# An antibody Fv against Sm D2

The target was small nuclear ribonucleoprotein Sm D2 from Tenebrionidae: MALTKPKSEMTAEELQMREEEEFNTGPLSVLTQSVKNNTQVLINCRNNKKLLGRVKAFDRHCNIVLENVKEMWTELPRPGKGKKKAKPVNKDRFISKMFLRGDAVIIVVRNPLATAS

The starting Fv, numbered sequentially along each chain: VH: EVQLVQSGAEVKKPGASVKVSCKASGYTDIFQAFSWVRQAPGQRLEWMGYIFHKFGLIKYNEKFTGRVTITRDTSASTAYMELSSLRSEDTAVYYCARDLVDDYYVDEGALEYWGQGTLVTVSS VL: DIQMTQSPSSLSASVGDRVTITCRASQDIRGQVNWYQQKPGKAPKLLLYYGGNLASGVPSRFSGSGSGTDYTLTISSLQPEDFATYFCQQHFQDPGTFGGGTKVEIK

Predicted starting complex, target first:
Amino acid sequence: MALTKPKSEMTAEELQMREEEEFNTGPLSVLTQSVKNNTQVLINCRNNKKLLGRVKAFDRHCNIVLENVKEMWTELPRPGKGKKKAKPVNKDRFISKMFLRGDAVIIVVRNPLATAS
Amino acid sequence: EVQLVQSGAEVKKPGASVKVSCKASGYTDIFQAFSWVRQAPGQRLEWMGYIFHKFGLIKYNEKFTGRVTITRDTSASTAYMELSSLRSEDTAVYYCARDLVDDYYVDEGALEYWGQGTLVTVSS
Amino acid sequence: DIQMTQSPSSLSASVGDRVTITCRASQDIRGQVNWYQQKPGKAPKLLLYYGGNLASGVPSRFSGSGSGTDYTLTISSLQPEDFATYFCQQHFQDPGTFGGGTKVEIK
């Protein structure tokens, strides 16, 4: 795209067009498609949890409002006394809506288990 | 210290509107979610709606759709709830409340901080 | 909407008693229950969230348990400051509905 001039030199219409292009073709397009198609994304977060949910809104800094979120993580359970071996246990919980800070996001992908529904 | 300060008590006639404000202080994080909850005398709490303050993203309880309007002023860290076409059964204490926040996200589930409440009395 | 039915509606207890309050949801809420304390003329205070996690500053005598449709708030040793009304809330699905409350009174 040829939108290389500073934001301070842009008209309101030019700024809107640049933002639309960034959201439709840039690295955030997965989030745009989630909003448009009401589809799920999978998000890896810095707290070692994964979030599977639908994007309601987002900004250029990857701050995201999610709905119908499955929060997923793995724990090592404490073994009984004297035991050293423990198998990881997968945990999840449901969150009806959330605001995710962009600085917590490692990666956003389309739901890898997406089905044609 | 987080504080939610609401506007003062109001007395209204049936058919009027009321607008209650909720100002957050004691932090500068704009990633806040606010809910509005009311409690009529002797009744259970009733969730009215929420707003994600930064985005102006709003969801209403369908019971109040058409009568409740939630808005915000991002420059003042203030949320507003307006209830129109007031009836005597709208007499209640109206609370704003902020969702619980951790280091990475705000999940709309648990109401951690509450305003002091605003009594709205609707009488003829 | 998911209905939350609390029991009992009120109880009388003495300092030191173990107090148990229950909530039943009209459908499975997968542990998504919060508990609040409310004193007369005051806003509610969050005690427990997502089943059994203590809110900041809440003493460990408060605990939550349950699954499916049945959930319990327990106060292991009632203190003078615990005389209040307690509400459950489901947050599994909008609108997040509250129980009718349980008033804990001094005997």
């Amino acid at each position: 795209m040829a939108l290389t001039k500073p934001k301070s030199e842009m008209t309101a219409e030019e700024l809107q067009m640049r933002e639309e292009e960034e959201f439709n073709t840039g690295p955030l397009s997965v989030l745009t498609q989630s909003v448009k198609n009401n589809t799920q994304v999978l998000i890896n977060c810095r707290n070692n949890k994964k979030l599977l949910g639908r994007v309601k809104a987002f900004d250029r800094h990857c701050n995201i409002v999610l709905e119908n979120v499955k929060e997923m993580w793995t724990e090592l359970p404490r073994p009984g006394k004297g035991k050293k071996k423990a198998k990881p246990v997968n945990k999840d919980r449901f969150i009806s809506k959330m605001f995710l800070r962009g600085d917590a996001v490692i990666i956003v992908v389309r739901n890898p288990l997406a089905t044609a529904s | 210290e987080v504080q939610l300060v609401q506007s003062g008590a109001e007395v209204k006639k049936p058919g009027a509107s009321v607008k209650v404000s909720c100002k957050a202080s004691g932090y500068t994080d704009i990633f806040q979610a606010f809910s509005w909850v009311r409690q009529a005398p002797g009744q259970r709490l009733e969730w009215m709606g929420y707003i994600f303050h930064k985005f102006g993203l709003i969801k209403y309880n369908e019971k109040f759709t058409g009568r409740v309007t939630i808005t915000r002023d991002t420059s003042a860290s203030t949320a507003y709830m307006e209830l129109s076409s007031l009836r005597s059964e709208d007499t209640a204490v109206y609370y704003c409340a902020r969702d619980l926040v951790d280091d990475y996200y705000v999940d709309e589930g648990a109401l951690e901080y509450w305003g002091q409440g605003t009594l709205v009395t609707v009488s003829s | 909407d998911i209905q939350m039915t609390q029991s009992p509606s009120s109880l009388s207890a003495s300092v030191g008693d173990r107090v148990t309050i229950t909530c039943r949801a009209s459908q499975d809420i997968r542990g998504q229950v919060n508990w609040y304390q409310q004193k007369p003329g005051k806003a509610p205070k969050l005690l427990l969230y997502y089943g059994g996690n203590l809110a900041s500053g809440v003493p460990s005598r408060f605990s939550g348990s349950g699954s499916g449709t049945d959930y319990t708030l327990t106060i292991s040793s009632l203190q003078p400051e615990d005389f209040a009304t307690y509400f459950c809330q489901q947050h599994f699905q909008d609108p997040g509905t509250f129980g009718g409350g349980t008033k804990v009174e001094i005997k």

All structures and binding effects described here were computed, not measured.

## CDR-H3 and its neighbours

The first candidate combined VH Leu57→Ile in CDR-H2 with VH Val106→Pro in CDR-H3. Leu57 had rested against target Val65, and Val106 had made a backbone hydrogen bond with target Phe99. Per the model, the pair probably lowered affinity, so the starting design remained the parent, the best design so far. No reliable pose emerged. Proline lacks an amide hydrogen and may have disrupted the backbone pairing, although neither swap was tested alone.

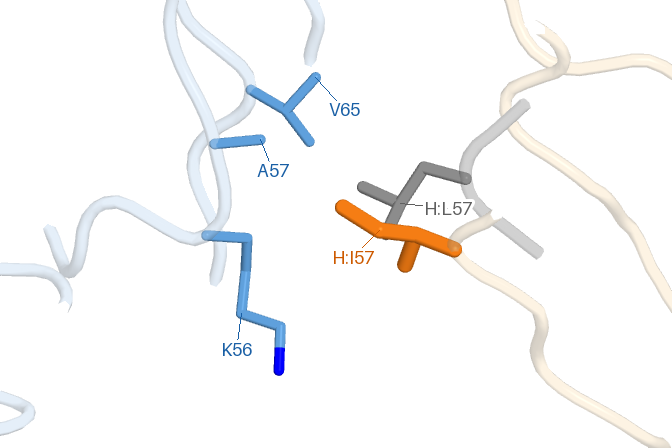
VH Leu57→Ile near target Lys56, Ala57 and Val65, with the old side chain gray, the new one orange and target residues blue. Only one of the repeated predictions is pictured each time, with dashes for its possible hydrogen bonds; a bond that most other predictions lack is treated as absent in the text.

Next came VH Lys54→Arg, VH Tyr104→Ile and VL Gln32→Trp. On the target, Lys54 had formed a salt bridge with Asp59, and Gln32 a hydrogen bond to the Phe94 backbone. Tyr104 had touched target Arg46, Asn47 and Ala104 and paired its backbone with Arg101. Predicted binding moved downward, and the parent stayed. The complex could not be placed with confidence, leaving the cause unresolved.

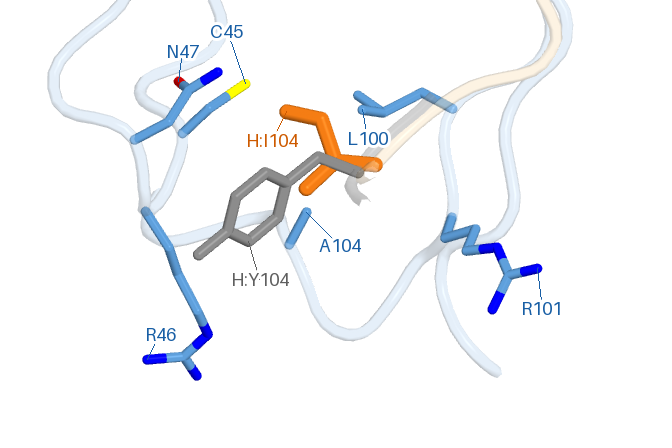
VH Tyr104→Ile near target Arg46, Asn47, Arg101 and Ala104.

The swaps VH Phe31→Gln, VH Tyr105→Met and VL Phe92→Met replaced aromatic rings. Phe31 had contacted target Asn63, Phe99 and Arg101, and Phe92 had met target Phe94. Tyr105 had hydrogen-bonded to target Asn47 and Glu71 and lain against Glu71, Met98 and Leu100. Computed affinity roughly equalled that of the parent, which was retained. Gln31, Met105 and Met92 still reached target Phe99, Met98 and Phe94, respectively, while VH Asp29 lost its salt bridge to target Arg101. The surviving packing may have sufficed.

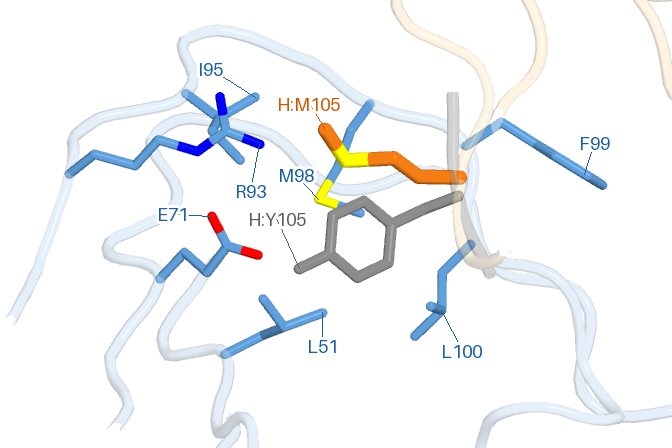
VH Tyr105→Met near target Glu71, Met98 and Leu100.

Another candidate carried VH Tyr104→Asn, VH Glu108→Val and VL Gln32→Asn. Tyr104 and Gln32 had the contacts already described. Glu108 had hydrogen-bonded to target Ser96 and met Lys97 through both packing and backbone pairing. This variant was predicted to bind better and became the parent.

Asn104 preserved the backbone bond to target Arg101 and contact with Ala104, Asn32 still bonded to the target's Phe94 backbone, and Val108 kept only the Lys97 packing. VL Arg30 now touched target Phe94. VH Tyr105 traded its bond to target Asn47 for one to Arg93, which lost its salt bridge with VH Asp107. Smaller side chains may have let the loops settle better, but no single swap could be credited.

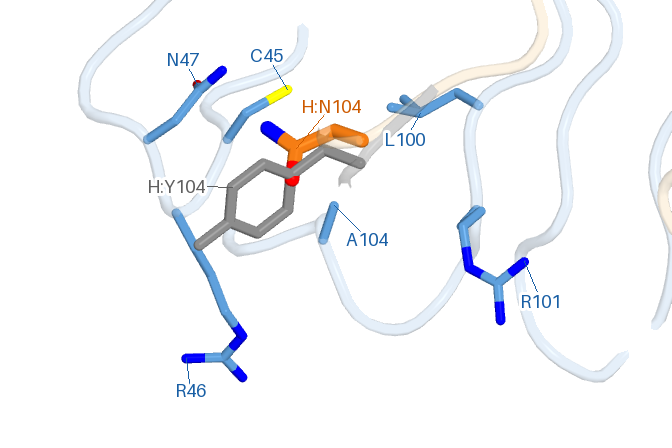
VH Tyr104→Asn near target Asn47, Arg101 and Ala104.

## CDR-H2 and the surrounding salt bridges

VH Phe52→Leu was paired with VL Asp94→Glu. Phe52 had covered target Val65 and Phe99, and Asp94 had formed a salt bridge with target Lys97. The modelled binder gripped the target about the same, and neither swap was kept. Leu52 touched only Val65, and Glu94 maintained the bridge. Preserving hydrophobic character and charge was apparently enough.

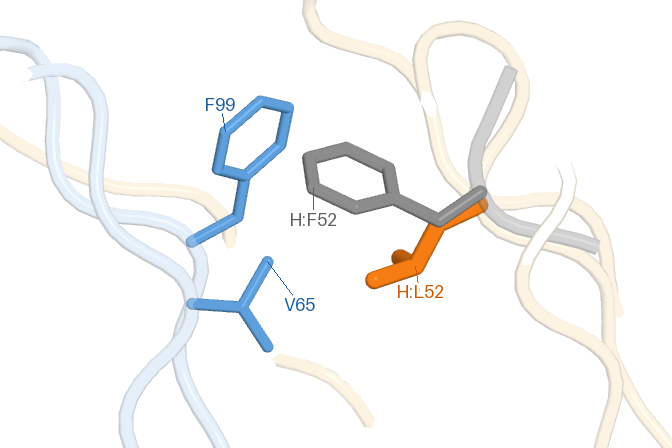
VH Phe52→Leu beside target Val65 and Phe99.

The following candidate introduced VH Leu57→Tyr and VH Tyr105→His. Leu57 had leaned on target Val65, while Tyr105 had bonded to target Arg93 and contacted Ile95, Met98 and Leu100. According to the prediction, it bound much like the parent, which stayed. Tyr57 added contact with target Lys56, and His105 kept only Met98 and Leu100. VH Asp102 gained a salt bridge to target Arg93 as VH Lys54 lost its own to Asp59, so gains and losses may have cancelled.

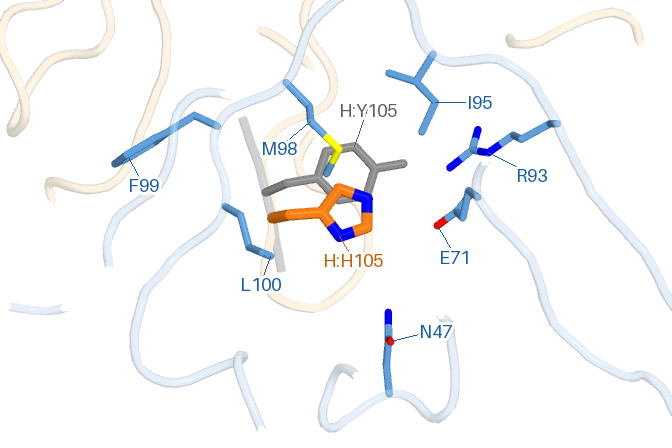
VH Tyr105→His near target Arg93, Ile95, Met98 and Leu100.

VH Phe52→Ile, VH Leu57→Arg and VL Tyr50→Asn were then combined. The old residues had touched target Val65 and Phe99, Val65 alone, and Arg93 and Ile95, respectively. Per the model, these swaps probably left affinity unaltered, and the parent stood. Ile52 and Arg57 preserved their predecessors' contacts, whereas Asn50 merely grazed Arg93, which again paired with VH Asp102. Position 57 seemed tolerant, perhaps because even arginine offers a hydrocarbon stem for packing.

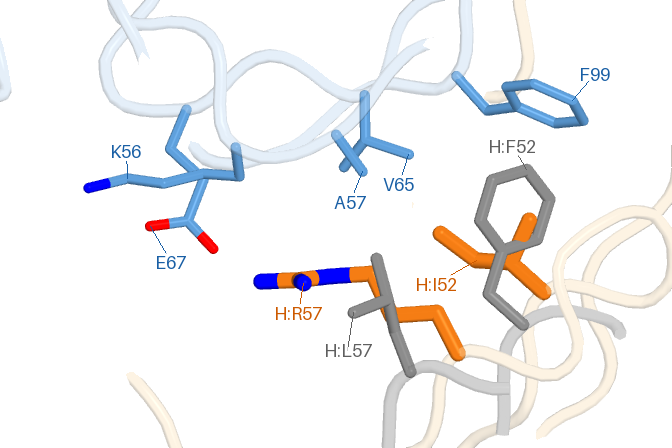
VH Leu57→Arg and VH Phe52→Ile near target Lys56, Val65 and Phe99.

VH Asp29→Ser and VH Asp107→Thr each removed a negative charge. Asp29 had been bridged to target Arg101, while Asp107 had only brushed target Lys97. Predicted binding moved in neither direction, and the swaps were dropped. Ser29 made no lasting contact, Thr107 remained marginal, and VH Tyr105 lost its bond to target Arg93. The Arg101 bridge probably contributed little, as is common where water competes for charged groups.

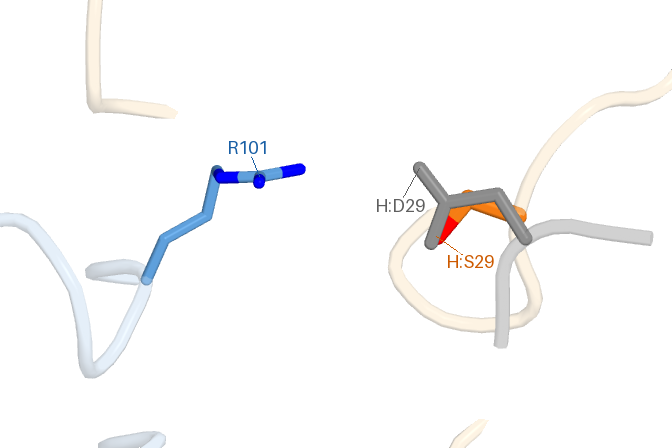
VH Asp29→Ser beside target Arg101.

VL Asp94→Glu returned, now with VH Lys54→Tyr. The old residues had formed salt bridges with target Lys97 and Asp59, respectively. Computed affinity exceeded that of the parent, and both swaps were carried forward. Tyr54 packed against target Asp59 and Asn63 and hydrogen-bonded to both. Glu94 kept its bridge, although VH Tyr50 and VH Val108 lost their packing on target Lys97. Since Glu94 had appeared in a neutral candidate, tyrosine's combination of ring and hydroxyl was the likelier contributor, though it was never tested alone.

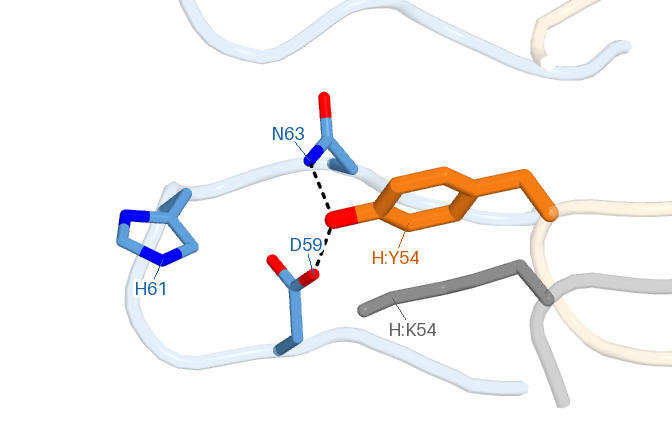
VH Lys54→Tyr beside target Asp59, His61 and Asn63.

## Aromatic contacts across the target's sheet

In CDR-L3, VL Phe92→Trp and VL Glu94→Trp replaced the partners of target Phe94 and Lys97, respectively. This variant was predicted to bind far worse and was set aside. Trp92 still met Phe94, but Trp94 found no stable partner. The pose shifted, pulling VH Tyr50 and VH Val108 off target Phe99, and VH Phe31 off target Leu100. The lost salt bridge, the added bulk or both could have been responsible.

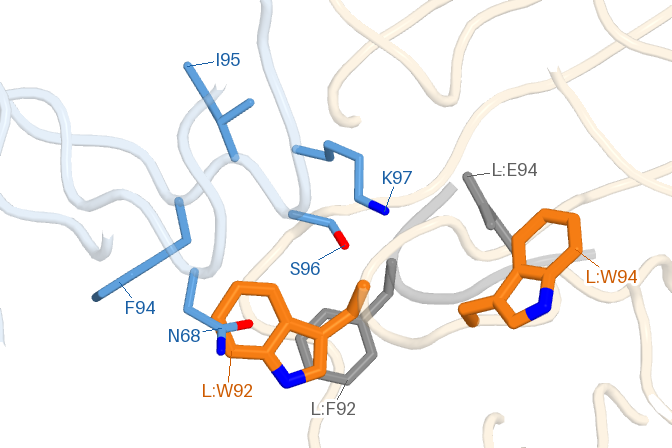
VL Phe92→Trp and VL Glu94→Trp near target Phe94, Ser96 and Lys97.

The next candidate joined VH Tyr54→Phe, VH Tyr105→Glu and VH Asp107→Gly. Tyr54 had bonded to target Asp59 and Asn63. Tyr105 had bonded to target Glu71 and Arg93 and covered Ile95, Met98 and Leu100, while Asp107 had skimmed target Arg93 and Ile95. The modelled binder gripped much more weakly, so the parent stayed. Phe54 kept its packing without the hydrogen bonds, and Glu105 and Gly107 hardly reached the target. A carboxylate probably suited the hydrophobic patch near target Glu71 poorly, though the missing hydroxyl and glycine's flexibility may also have mattered.

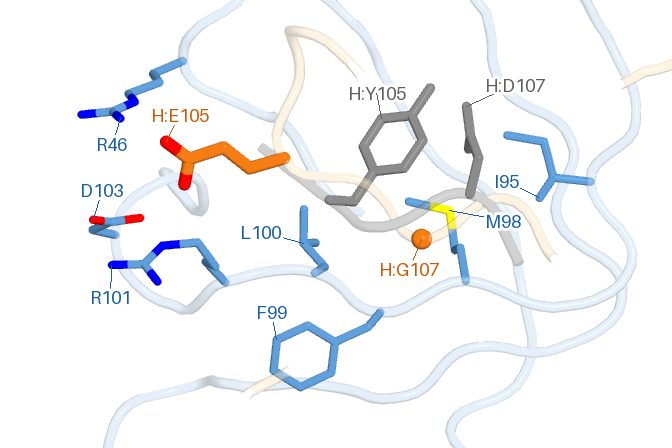
VH Tyr105→Glu and VH Asp107→Gly near target Ile95, Met98, Phe99 and Leu100.

VH Ala33→Ser, VH Phe55→Leu and VH Tyr105→Asp followed. Ala33 had scarcely touched target Phe99, Phe55 had spread over target Phe58, Asp59 and Asn63 through Val65, and Tyr105 had occupied the patch just described. According to the prediction, this candidate bound far worse than the parent, which was kept. It yielded no dependable pose. An acid at 105 was again suspect, as was the loss of Phe55's broad ring.

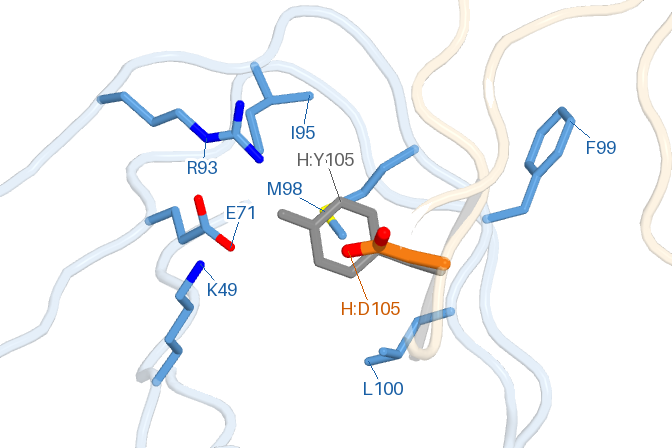
VH Tyr105→Asp near target Glu71, Arg93, Met98 and Leu100.

VH Phe55→Leu was also tried with VH Phe31→Gly and VH Phe52→Gln. Beside Phe55's contacts, Phe31 had touched target Asn63 and Phe99 through Arg101, and Phe52 had touched Phe99. Per the model, the swaps probably lowered affinity sharply, and none was kept. Again the pose was uncertain. Rings at 31 and 52 had been replaceable in separate candidates, but stripping the whole cluster plausibly removed too much hydrophobic surface.

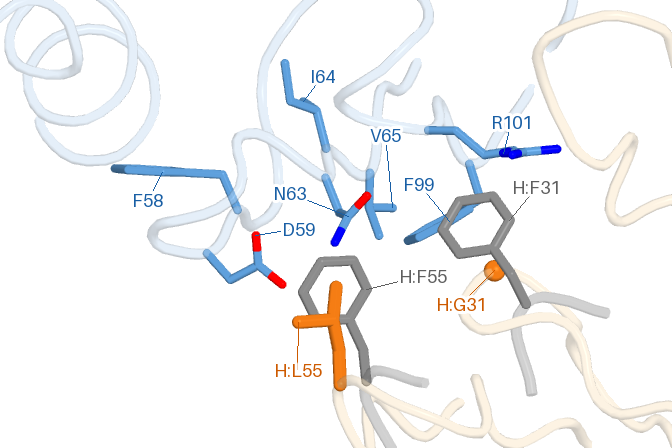
VH Phe55→Leu and VH Phe31→Gly near target Asn63, Val65, Phe99 and Arg101.

VH Phe52→Trp and VH Tyr54→His altered the ring on target Phe99 and the ring bonded to target Asp59 and Asn63. Predicted binding went downward, leaving the parent in place. Trp52 reached target Val65, Met98 and Phe99, but His54 retained only the Asp59 bond, and VH Tyr50 and VH Val108 left Phe99. Tryptophan may have crowded its neighbours, or histidine may have been too short to serve Asn63.

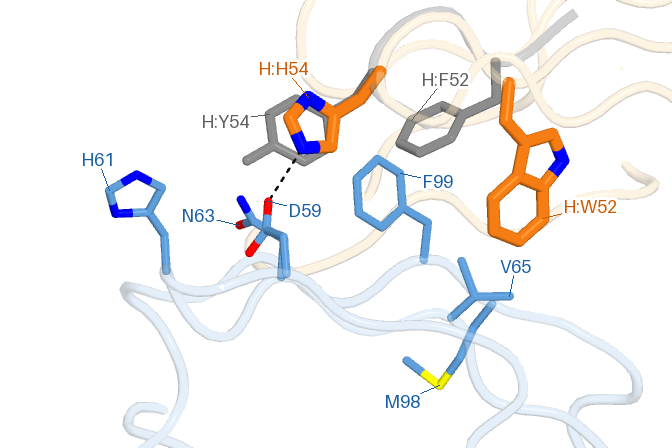
VH Tyr54→His and VH Phe52→Trp near target Asp59, Asn63, Val65 and Phe99.

VH Tyr105→Ile and VH Asp107→Tyr moved a tyrosine along CDR-H3. Tyr105 had bonded to target Glu71 and Arg93 over Ile95, Met98 and Leu100, whereas Asp107 had made only glancing contact. Computed affinity exceeded the parent's, and both swaps were kept.

Ile105 sat on target Met98 and Leu100, while Tyr107 took over the Glu71 hydrogen bond and packed against Glu71, Ile95 and Met98. VH Val108 gained backbone pairing with target Lys97. VH Asn104 shifted from target Ala104 to pack on Arg101 and bond to Asp103, and VH Leu57 left target Val65. Sharing the hydrophobic patch between two side chains probably covered it better, though their contributions were not separated.

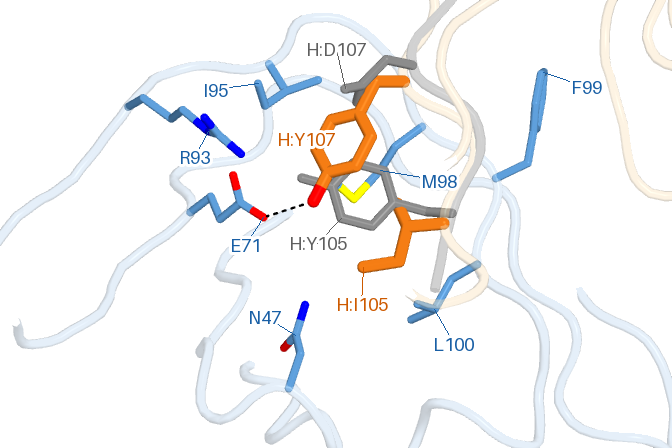
VH Tyr105→Ile and VH Asp107→Tyr near target Glu71, Ile95, Met98 and Leu100.

## The interface as a whole

That candidate was the best overall, predicted to bind far better than the start, with moderate confidence in its interface. It carried VH Tyr54, Asn104, Ile105, Tyr107 and Val108, with VL Asn32 and Glu94.

Its sequence was: VH: EVQLVQSGAEVKKPGASVKVSCKASGYTDIFQAFSWVRQAPGQRLEWMGYIFHYFGLIKYNEKFTGRVTITRDTSASTAYMELSSLRSEDTAVYYCARDLVDDNIVYVGALEYWGQGTLVTVSS VL: DIQMTQSPSSLSASVGDRVTITCRASQDIRGNVNWYQQKPGKAPKLLLYYGGNLASGVPSRFSGSGSGTDYTLTISSLQPEDFATYFCQQHFQEPGTFGGGTKVEIK

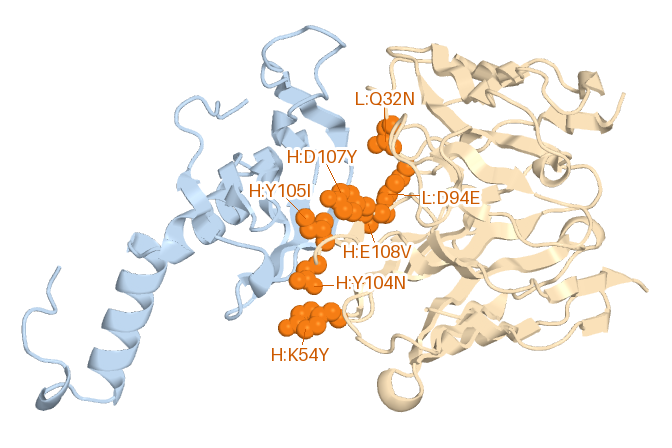
The whole final complex, with the target pale blue, the binder pale orange and side chains that differ from the start shown as orange spheres.

The predictions favored a CDR-H3 whose backbone at VH 104, 106 and 108 paired with target Arg101, Phe99 and Lys97. Target Ile95, Met98 and Leu100 called for nonpolar cover, best supplied by VH Ile105 and a VH Tyr107 that also bonded to target Glu71. Target Asp59 and Asn63 suited tyrosine at VH 54, beside a hydrophobic cluster of VH 31, 52 and 55 over target Val65 and Phe99. In VL, the favored arrangement placed an acid at 94 opposite target Lys97, with a hydrophobic residue at 92 and a small amide at 32 against target Phe94. VH 29 and 57 appeared more permissive.

The features to avoid, all inferred from combined swaps, were proline at VH 106, acids at VH 105, loss of the rings around VH Phe55, and tryptophans crowded into CDR-L3.